# Nanobody replacements against a dinitrogenase iron-molybdenum cofactor biosynthesis domain-containing protein

The target was a dinitrogenase iron-molybdenum cofactor biosynthesis domain-containing protein.

Target sequence: MIKVAFFTNDLKTIDAHFGSSEQFMVYDVDTNGSTLLGVVLTGEERTEGRVALLQEEGIDMLYCIEIGPAAAAKVVNSKIFPMKYKTAVSIEEELEKLSTMLGSNPPPFIQKIIEKRG

Starting nanobody, numbered sequentially rather than by an antibody scheme: EVQLVESGGGLVQPGGSLTLSCAASGFTFSSYQMAWYRQAPGKKRELVAFILLNGQTVYMDSVKGRFTISRDNAKNSVYLQMNSLRAEDTAVYYCAAQRPTSLLASWGQGTLVTVSS

All structures and changes in binding were computed predictions, not laboratory measurements.

## Pro100Gly

Pro100Gly, in CDR3, came out behind the starting sequence in the prediction. Pro100 had made a backbone-to-backbone hydrogen bond with target Leu41 and rested against that residue. Glycine kept the bond but lost the packing. The missing ring probably cost both nonpolar contact and loop stiffness.

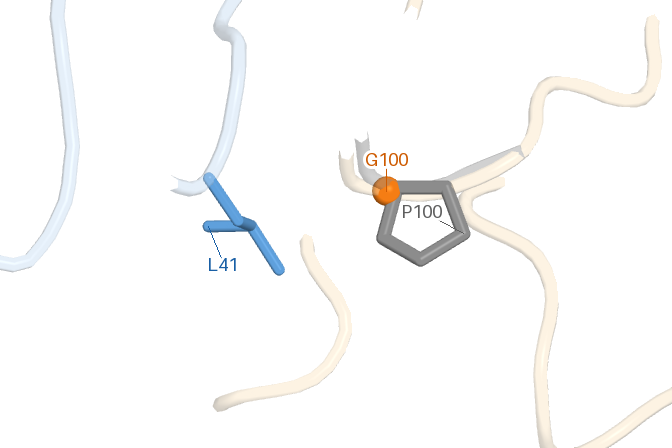
Pro100Gly beside target Leu41, with the old side chain in gray, the new residue in orange and the target's residues in blue. Here and below, any dashes link polar atoms that lie close in one sampled model; the description keeps to bonds found in a majority of the models.

## Leu103Phe

The CDR3 mutant Leu103Phe scored far below the parent sequence. Leu103 had nestled among target Val26, Leu37, Gly38, Val39, Val40 and Glu57, with its backbone hydrogen-bonded to Glu57. The mutant could not be placed reliably on the target, so its contacts were unknown. A rigid aromatic ring may have been too large for this mostly hydrophobic site.

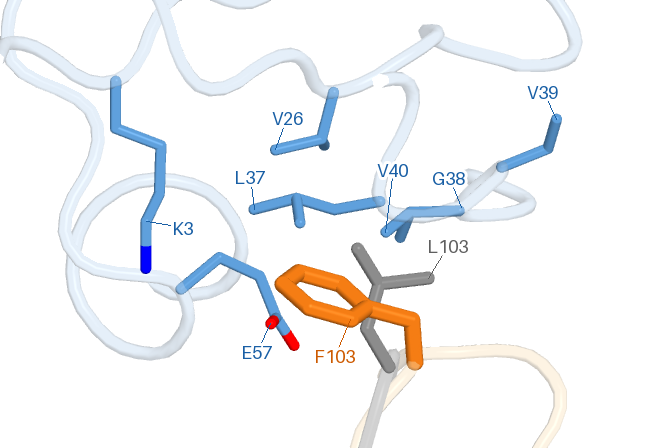
Leu103Phe with target Val26, Leu37 to Val40 and Glu57.

## Ser102Asn

Ser102Asn, in CDR3, was predicted to impair binding. Serine had only grazed target Val40 and Glu57, whereas asparagine lay against target Glu56 and hydrogen-bonded to it. Elsewhere, binder Leu52 lost its packing with target Leu11. A new hydrogen bond was thus no guarantee of a gain, and the contacts did not clearly explain the setback.

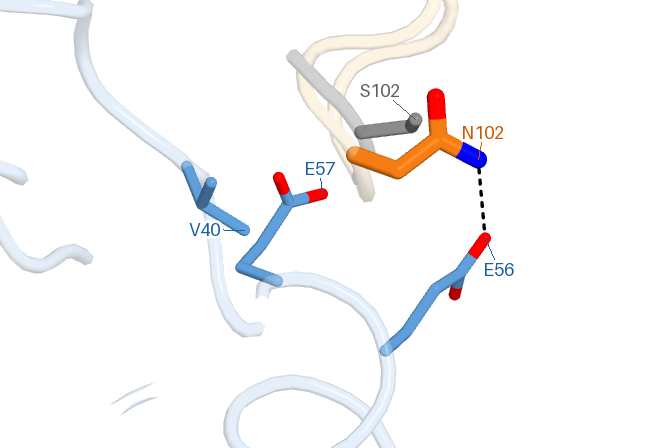
Ser102Asn near target Val40, Glu56 and Glu57.

## Pro100Leu

Reduced affinity was expected for Pro100Leu. Leucine preserved both the backbone hydrogen bond and the packing with target Leu41, but in CDR2, binder Leu52 lost its hold on target Leu11, as did binder Leu53 on target Leu41. Together with the glycine mutant, this suggested that proline's compact, constrained shape mattered beyond its hydrophobicity.

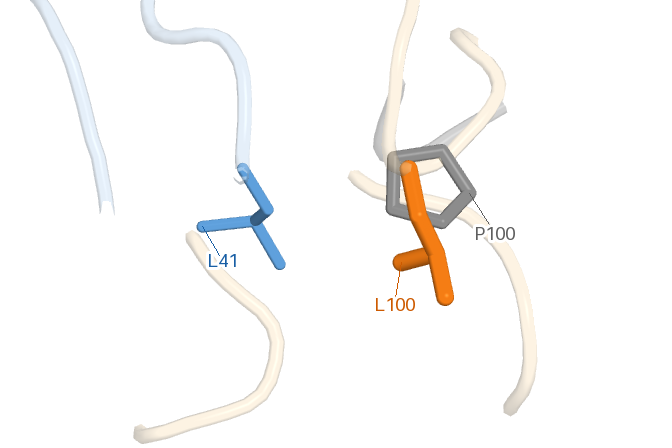
Pro100Leu next to target Leu41.

## Gln56Ala

The CDR2 replacement Gln56Ala scored about level with the parent sequence and was not kept. Glutamine had hydrogen-bonded to the backbone of target Asn9 and leaned on target Leu11. Alanine scarcely reached Leu11, and binder Leu52 also stopped packing there. In this background, those contacts appeared dispensable when a small side chain took glutamine's place.

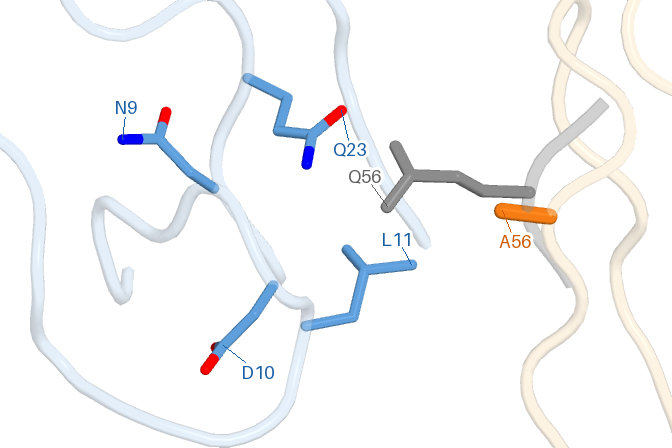
Gln56Ala with target Asn9, Asp10, Leu11 and Gln23.

## Gln33Tyr, Leu52Val and Pro100Tyr

Combining Gln33Tyr, Leu52Val and Pro100Tyr put the mutant far behind in the prediction. In the parent sequence, Gln33 of CDR1 hydrogen-bonded to the backbone of target Val39, Leu52 met target Leu11 and Val39, and both Gln33 and Pro100 lay against target Leu41. No trustworthy complex emerged for the mutant. Two tyrosines may have crowded Leu41, but no single replacement could be blamed.

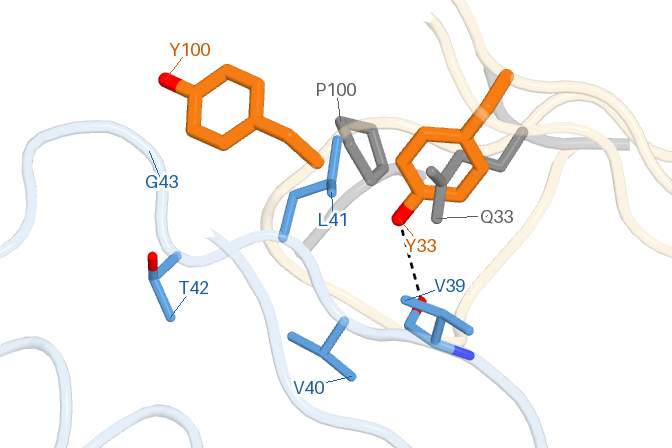
Pro100Tyr and Gln33Tyr along target Val39 to Gly43.

## Asn54Thr

Asn54Thr, in CDR2, left predicted binding essentially unchanged and was not carried forward. Asparagine had just brushed target Gln23, and threonine made no lasting contact with the target. This was consistent with a position at the rim of the interface, where either small polar side chain contributed little.

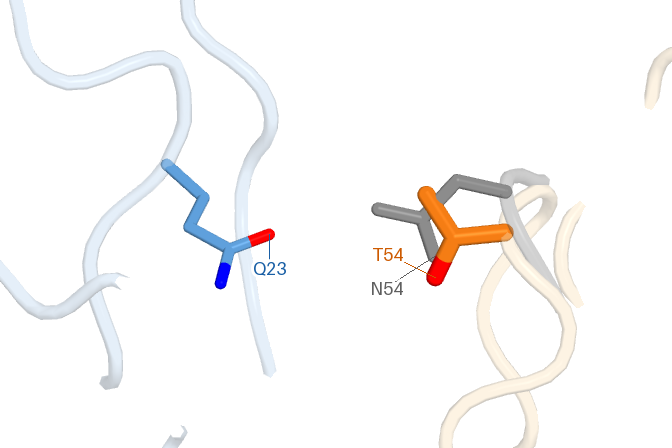
Asn54Thr near target Gln23.

## Leu52His

Leu52His was expected to reduce affinity sharply. Leucine had packed against target Leu11 and Val39, while histidine made only glancing contact with these and with target Gln23 and Leu41. Binder Phe50 also lost its packing with target Gly38, and binder Gln56 its hydrogen bond to target Asn9. The polar, rigid ring probably fitted poorly on this hydrophobic patch and disturbed its CDR2 neighbors.

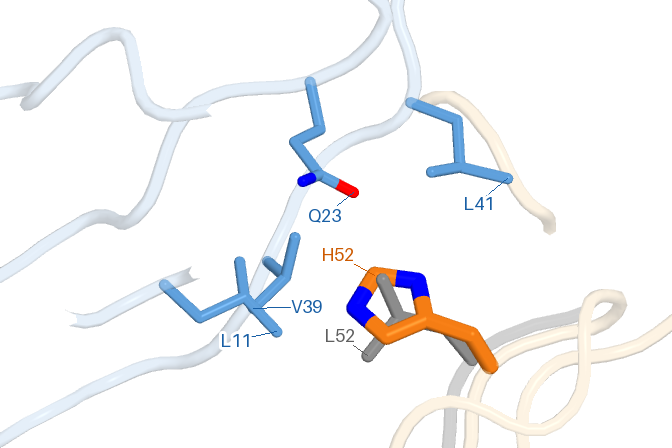
Leu52His among target Leu11, Gln23, Val39 and Leu41.

## Leu52Gln, Ser102Asn and Leu103Tyr

The mutant with Leu52Gln, Ser102Asn and Leu103Tyr scored far below the parent sequence. Its position on the target was too uncertain for contacts to be read. Both leucines had covered hydrophobic surface around target Val39, which an amide and a bulky phenol plausibly suited less well. Ser102Asn had also been unfavorable alone, so the loss could not be apportioned.

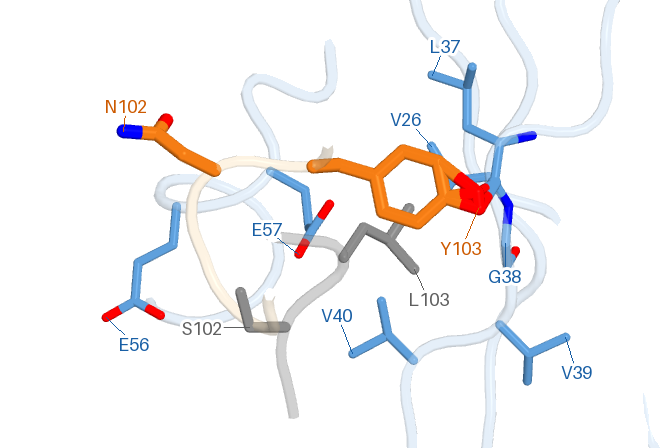
Leu103Tyr and Ser102Asn with target Val26, Leu37 to Val40, Glu56 and Glu57.

## Val58Ile, Pro100Gln and Ser102Gly

Together, Val58Ile, Pro100Gln and Ser102Gly were predicted to impair binding severely. Val58 of CDR2 had sat against target Leu11 and Leu36, Pro100 had held target Leu41, and Ser102 had made only faint contact. The prediction gave no dependable arrangement for the mutant. Removing a proline and adding a glycine may have loosened CDR3, although a cost from the larger isoleucine could not be excluded.

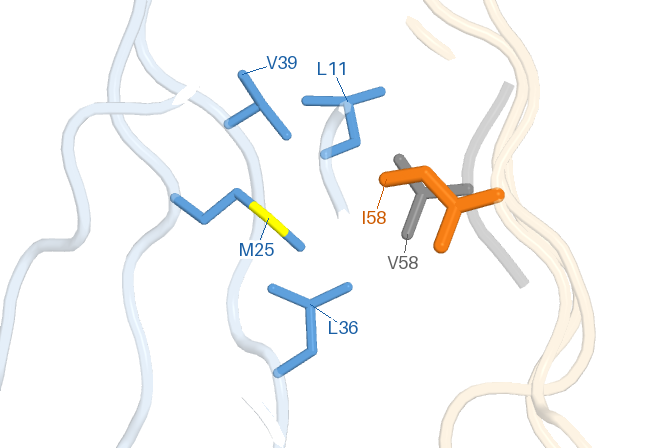
Val58Ile with target Leu11, Met25, Leu36 and Val39.

## Gln33Asn

No clear change in affinity was expected from Gln33Asn, and the parent sequence was retained. Shorter by one methylene, asparagine lost the hydrogen bond to the backbone of target Val39 and only skimmed Val39 and Leu41. Binder Leu52 shifted its packing from target Leu11 to Leu41, and binder Val58 also let go of Leu11. The new contact with Leu41 may have offered some compensation.

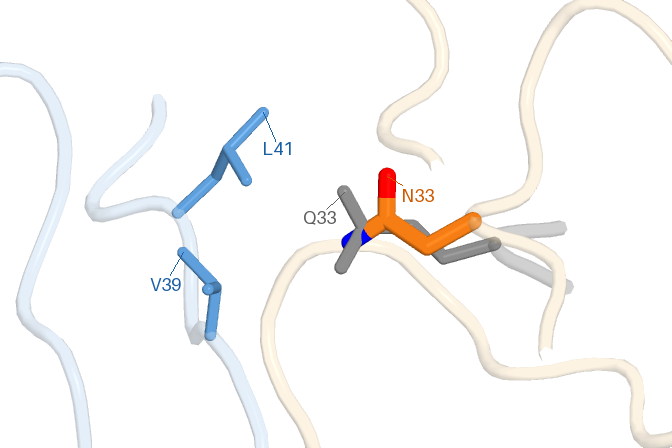
Gln33Asn beside target Val39 and Leu41.

## Ala105Pro

Ala105Pro, in CDR3, came out ahead in the prediction, and this mutant became the parent sequence. Neither alanine nor proline was in sustained contact with the target, so contacts did not account for the gain. Because proline restricts backbone rotation, it may have steadied the loop that presented binder Leu103.

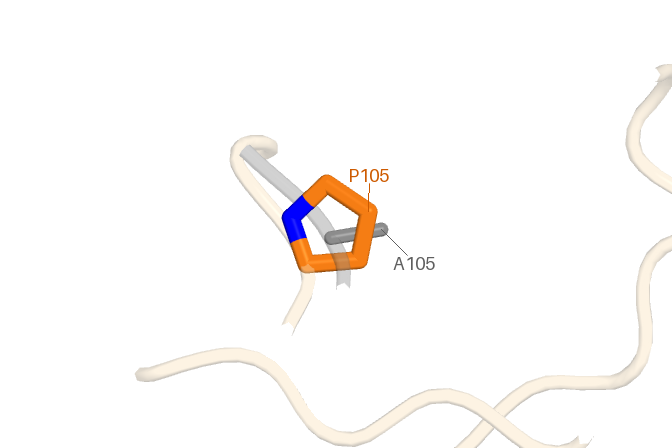
Ala105Pro, with no target residue near enough to be drawn.

## Phe50Val, Tyr59Val and Pro100Phe

With Phe50Val, Tyr59Val and Pro100Phe, the nanobody scored far below its new parent sequence. In CDR2, Phe50 had covered target Gly38 and Val39, while Tyr59 had lightly touched target Leu36. The mutant had no credible docked position. Valine may have left a gap over Gly38, which has no side chain to fill one, but the loss of Pro100 beside target Leu41 was another possible cause.

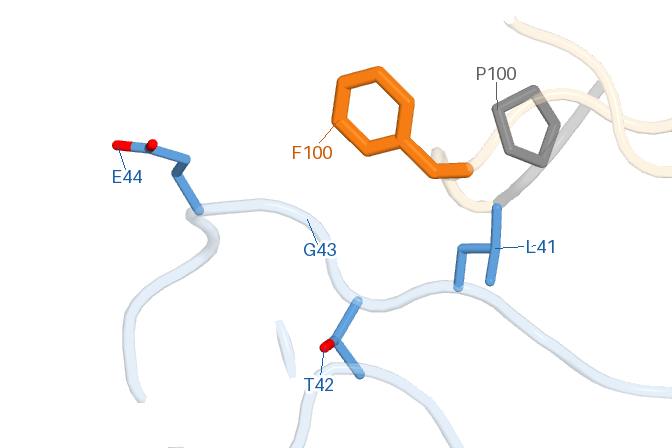
Pro100Phe along target Leu41 to Glu44.

## Leu52Ala, Leu53Val and Thr101Arg

Leu52Ala, Leu53Val and Thr101Arg were jointly predicted to improve binding, and all three were carried forward with Ala105Pro. The smaller CDR2 side chains gave up packing: Ala52 only grazed target Leu11, and Val53 no longer met target Leu41. In CDR3, Arg101 kept threonine's contact with target Leu53, while adding hydrogen bonds to the backbone of target Leu41 and Thr42 and a salt bridge with target Glu45.

Packing also shifted nearby. Binder Gln33 moved from target Leu41 to Val39, binder Phe50 gained target Leu36, binder Gln56 gained target Asp10, and binder Leu103 lost target Val39. A long, positively charged side chain plausibly suited this acidic part of the target, but Thr101Arg was never tested alone, so the gain belonged to the set.

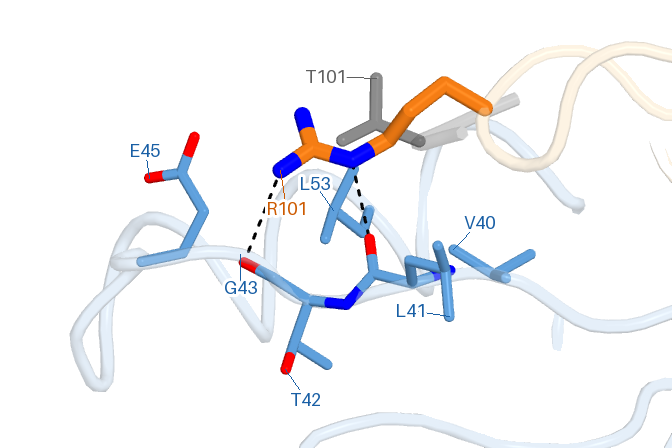
Thr101Arg with target Val40 to Gly43, Glu45 and Leu53.

## Gln56Ile

A large drop in affinity was expected for Gln56Ile. In this parent sequence, glutamine hydrogen-bonded to target Gln23 as well as to the backbone of target Asn9. Isoleucine retained the packing with target Asp10 and Leu11 but formed neither bond. Added contacts of binder Arg101 with target Glu45 and binder Leu103 with target Val39 did not compensate.

Since alanine had been tolerated earlier, lost hydrogen bonds seemed an incomplete explanation. The beta-branched side chain may have fitted badly, or glutamine may have mattered more once binder residues 52 and 53 were smaller.

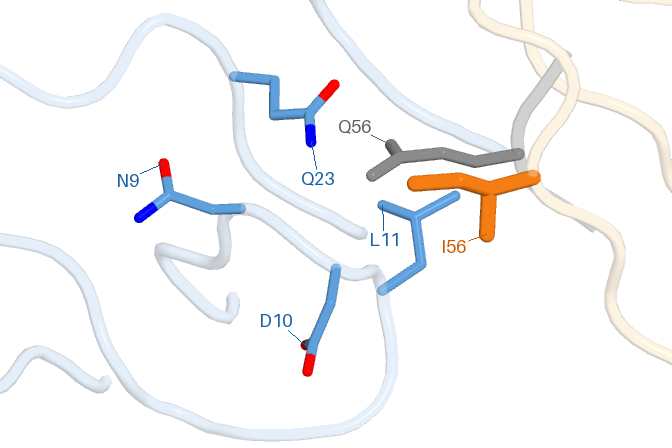
Gln56Ile beside target Asn9, Asp10, Leu11 and Gln23.

## Leu103Ile

Leu103Ile fell far behind the parent sequence in the prediction. Isoleucine still met target Val26, Leu37, Gly38 and Glu57, and its backbone hydrogen-bonded to Glu57, but it lost target Val40. Binder Phe50 lost target Gly38, and binder Arg101 gave up its bonds to the backbone of target Leu41 and Thr42 while settling against Glu45. As the two isomers share size and hydrophobicity, the site appeared sensitive to where the side chain branched.

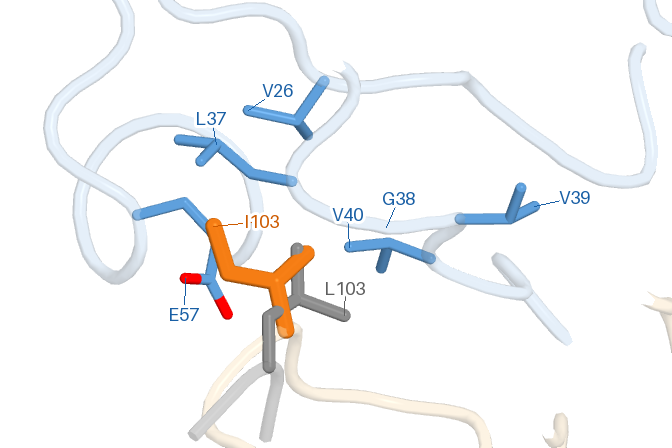
Leu103Ile among target Val26, Leu37 to Val40 and Glu57.

## Leu103Arg

Leu103Arg was predicted to impair binding greatly. Leucine had occupied the site lined by target Val26, Leu37 and Val40, and with arginine no reliable binding mode was found. Although target Glu57 offered an opposite charge, a long, charged side chain was probably a poor match for this largely nonpolar surface.

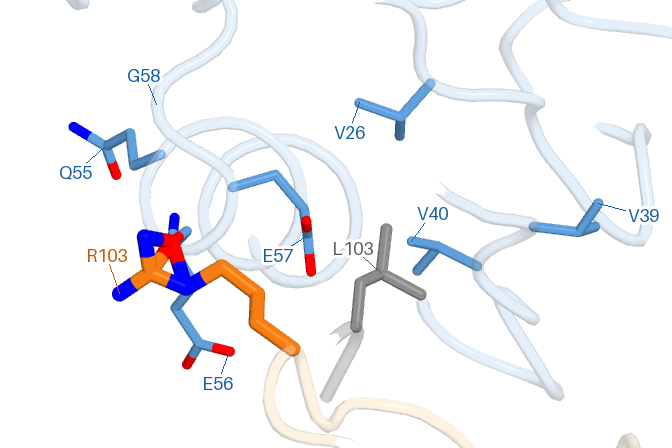
Leu103Arg with target Val26, Val39, Val40 and Gln55 to Gly58.

## Ser102Tyr

Ser102Tyr was expected to enhance affinity and was kept. Serine had hardly reached target Glu57. Tyrosine lay against target Glu56, hydrogen-bonded to it, and used its backbone to bond to Glu57. Binder Arg101 switched its salt bridge from target Glu45 to Glu56 and released the backbone of target Leu41 and Thr42.

Asparagine had also engaged Glu56 yet scored below its parent sequence, so that contact alone was unlikely to be the reason. Tyrosine's broader surface, the bond to Glu57 or the presence of Arg101 may have made the difference.

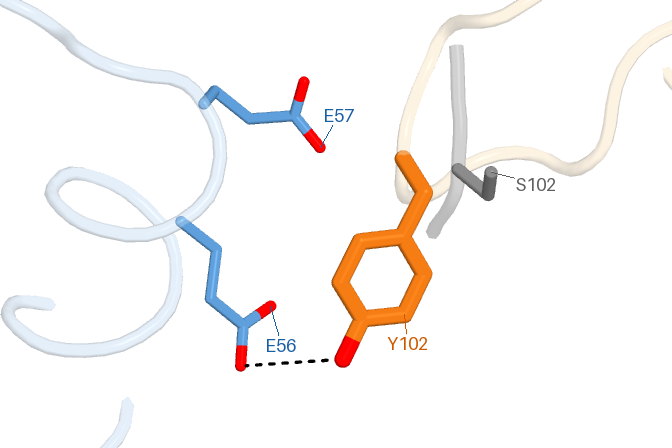
Ser102Tyr next to target Glu56 and Glu57.

## Leu52Ala, Leu53Val, Thr101Arg, Ser102Tyr and Ala105Pro together

The best design overall carried these five replacements and came out far ahead of the starting nanobody, with a confidently predicted interface.

Final sequence: EVQLVESGGGLVQPGGSLTLSCAASGFTFSSYQMAWYRQAPGKKRELVAFIAVNGQTVYMDSVKGRFTISRDNAKNSVYLQMNSLRAEDTAVYYCAAQRPRYLLPSWGQGTLVTVSS

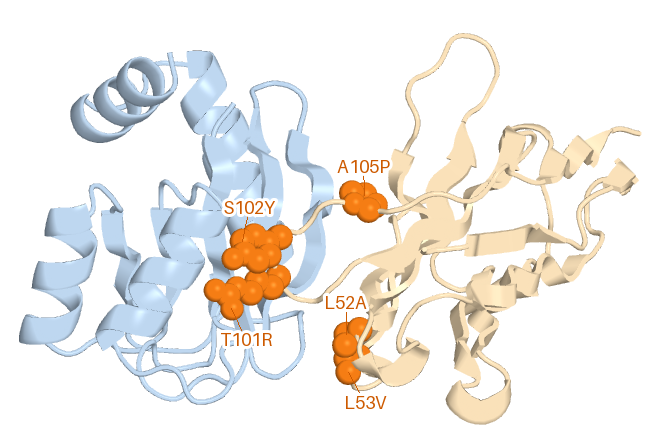
The whole final complex, with the target in pale blue, the binder in pale orange and the side chains that differ from the start as orange spheres.

## What the predictions favored against this target

The predictions favored a binder that followed the target strand from Leu36 to Leu41, combining nonpolar packing with hydrogen bonds to its backbone. Binder Leu103 was the clearest requirement, reaching from this strand to target Val26 and Glu57, and binder Pro100 was preferred beside target Leu41. Hydrophobic Leu47, Phe50 and Val58 of the binder gathered around target Leu36, though none was tested alone. Binder Gln33 and Gln98 bonded to the backbone of target Val39 and Leu37, respectively, and asparagine was tolerated at position 33.

Polar contacts flanked this core. Binder Gln56 offered an amide to target Asn9 and Gln23, while cationic Arg101 and aromatic Tyr102 faced the acidic helix surface at target Glu56 and Glu57. Binder Lys64 formed a salt bridge with target Glu92, close to the like-charged binder Asp61, but neither framework residue was varied. Proline was favored at binder position 105 without steady contact, and small side chains at 52 and 53 were acceptable alongside Arg101.

The predictions argued against aromatic, beta-branched or positively charged residues at binder position 103, and against replacing Pro100. They also disfavored histidine at 52, isoleucine at 56 and, at least in the starting background, asparagine at 102.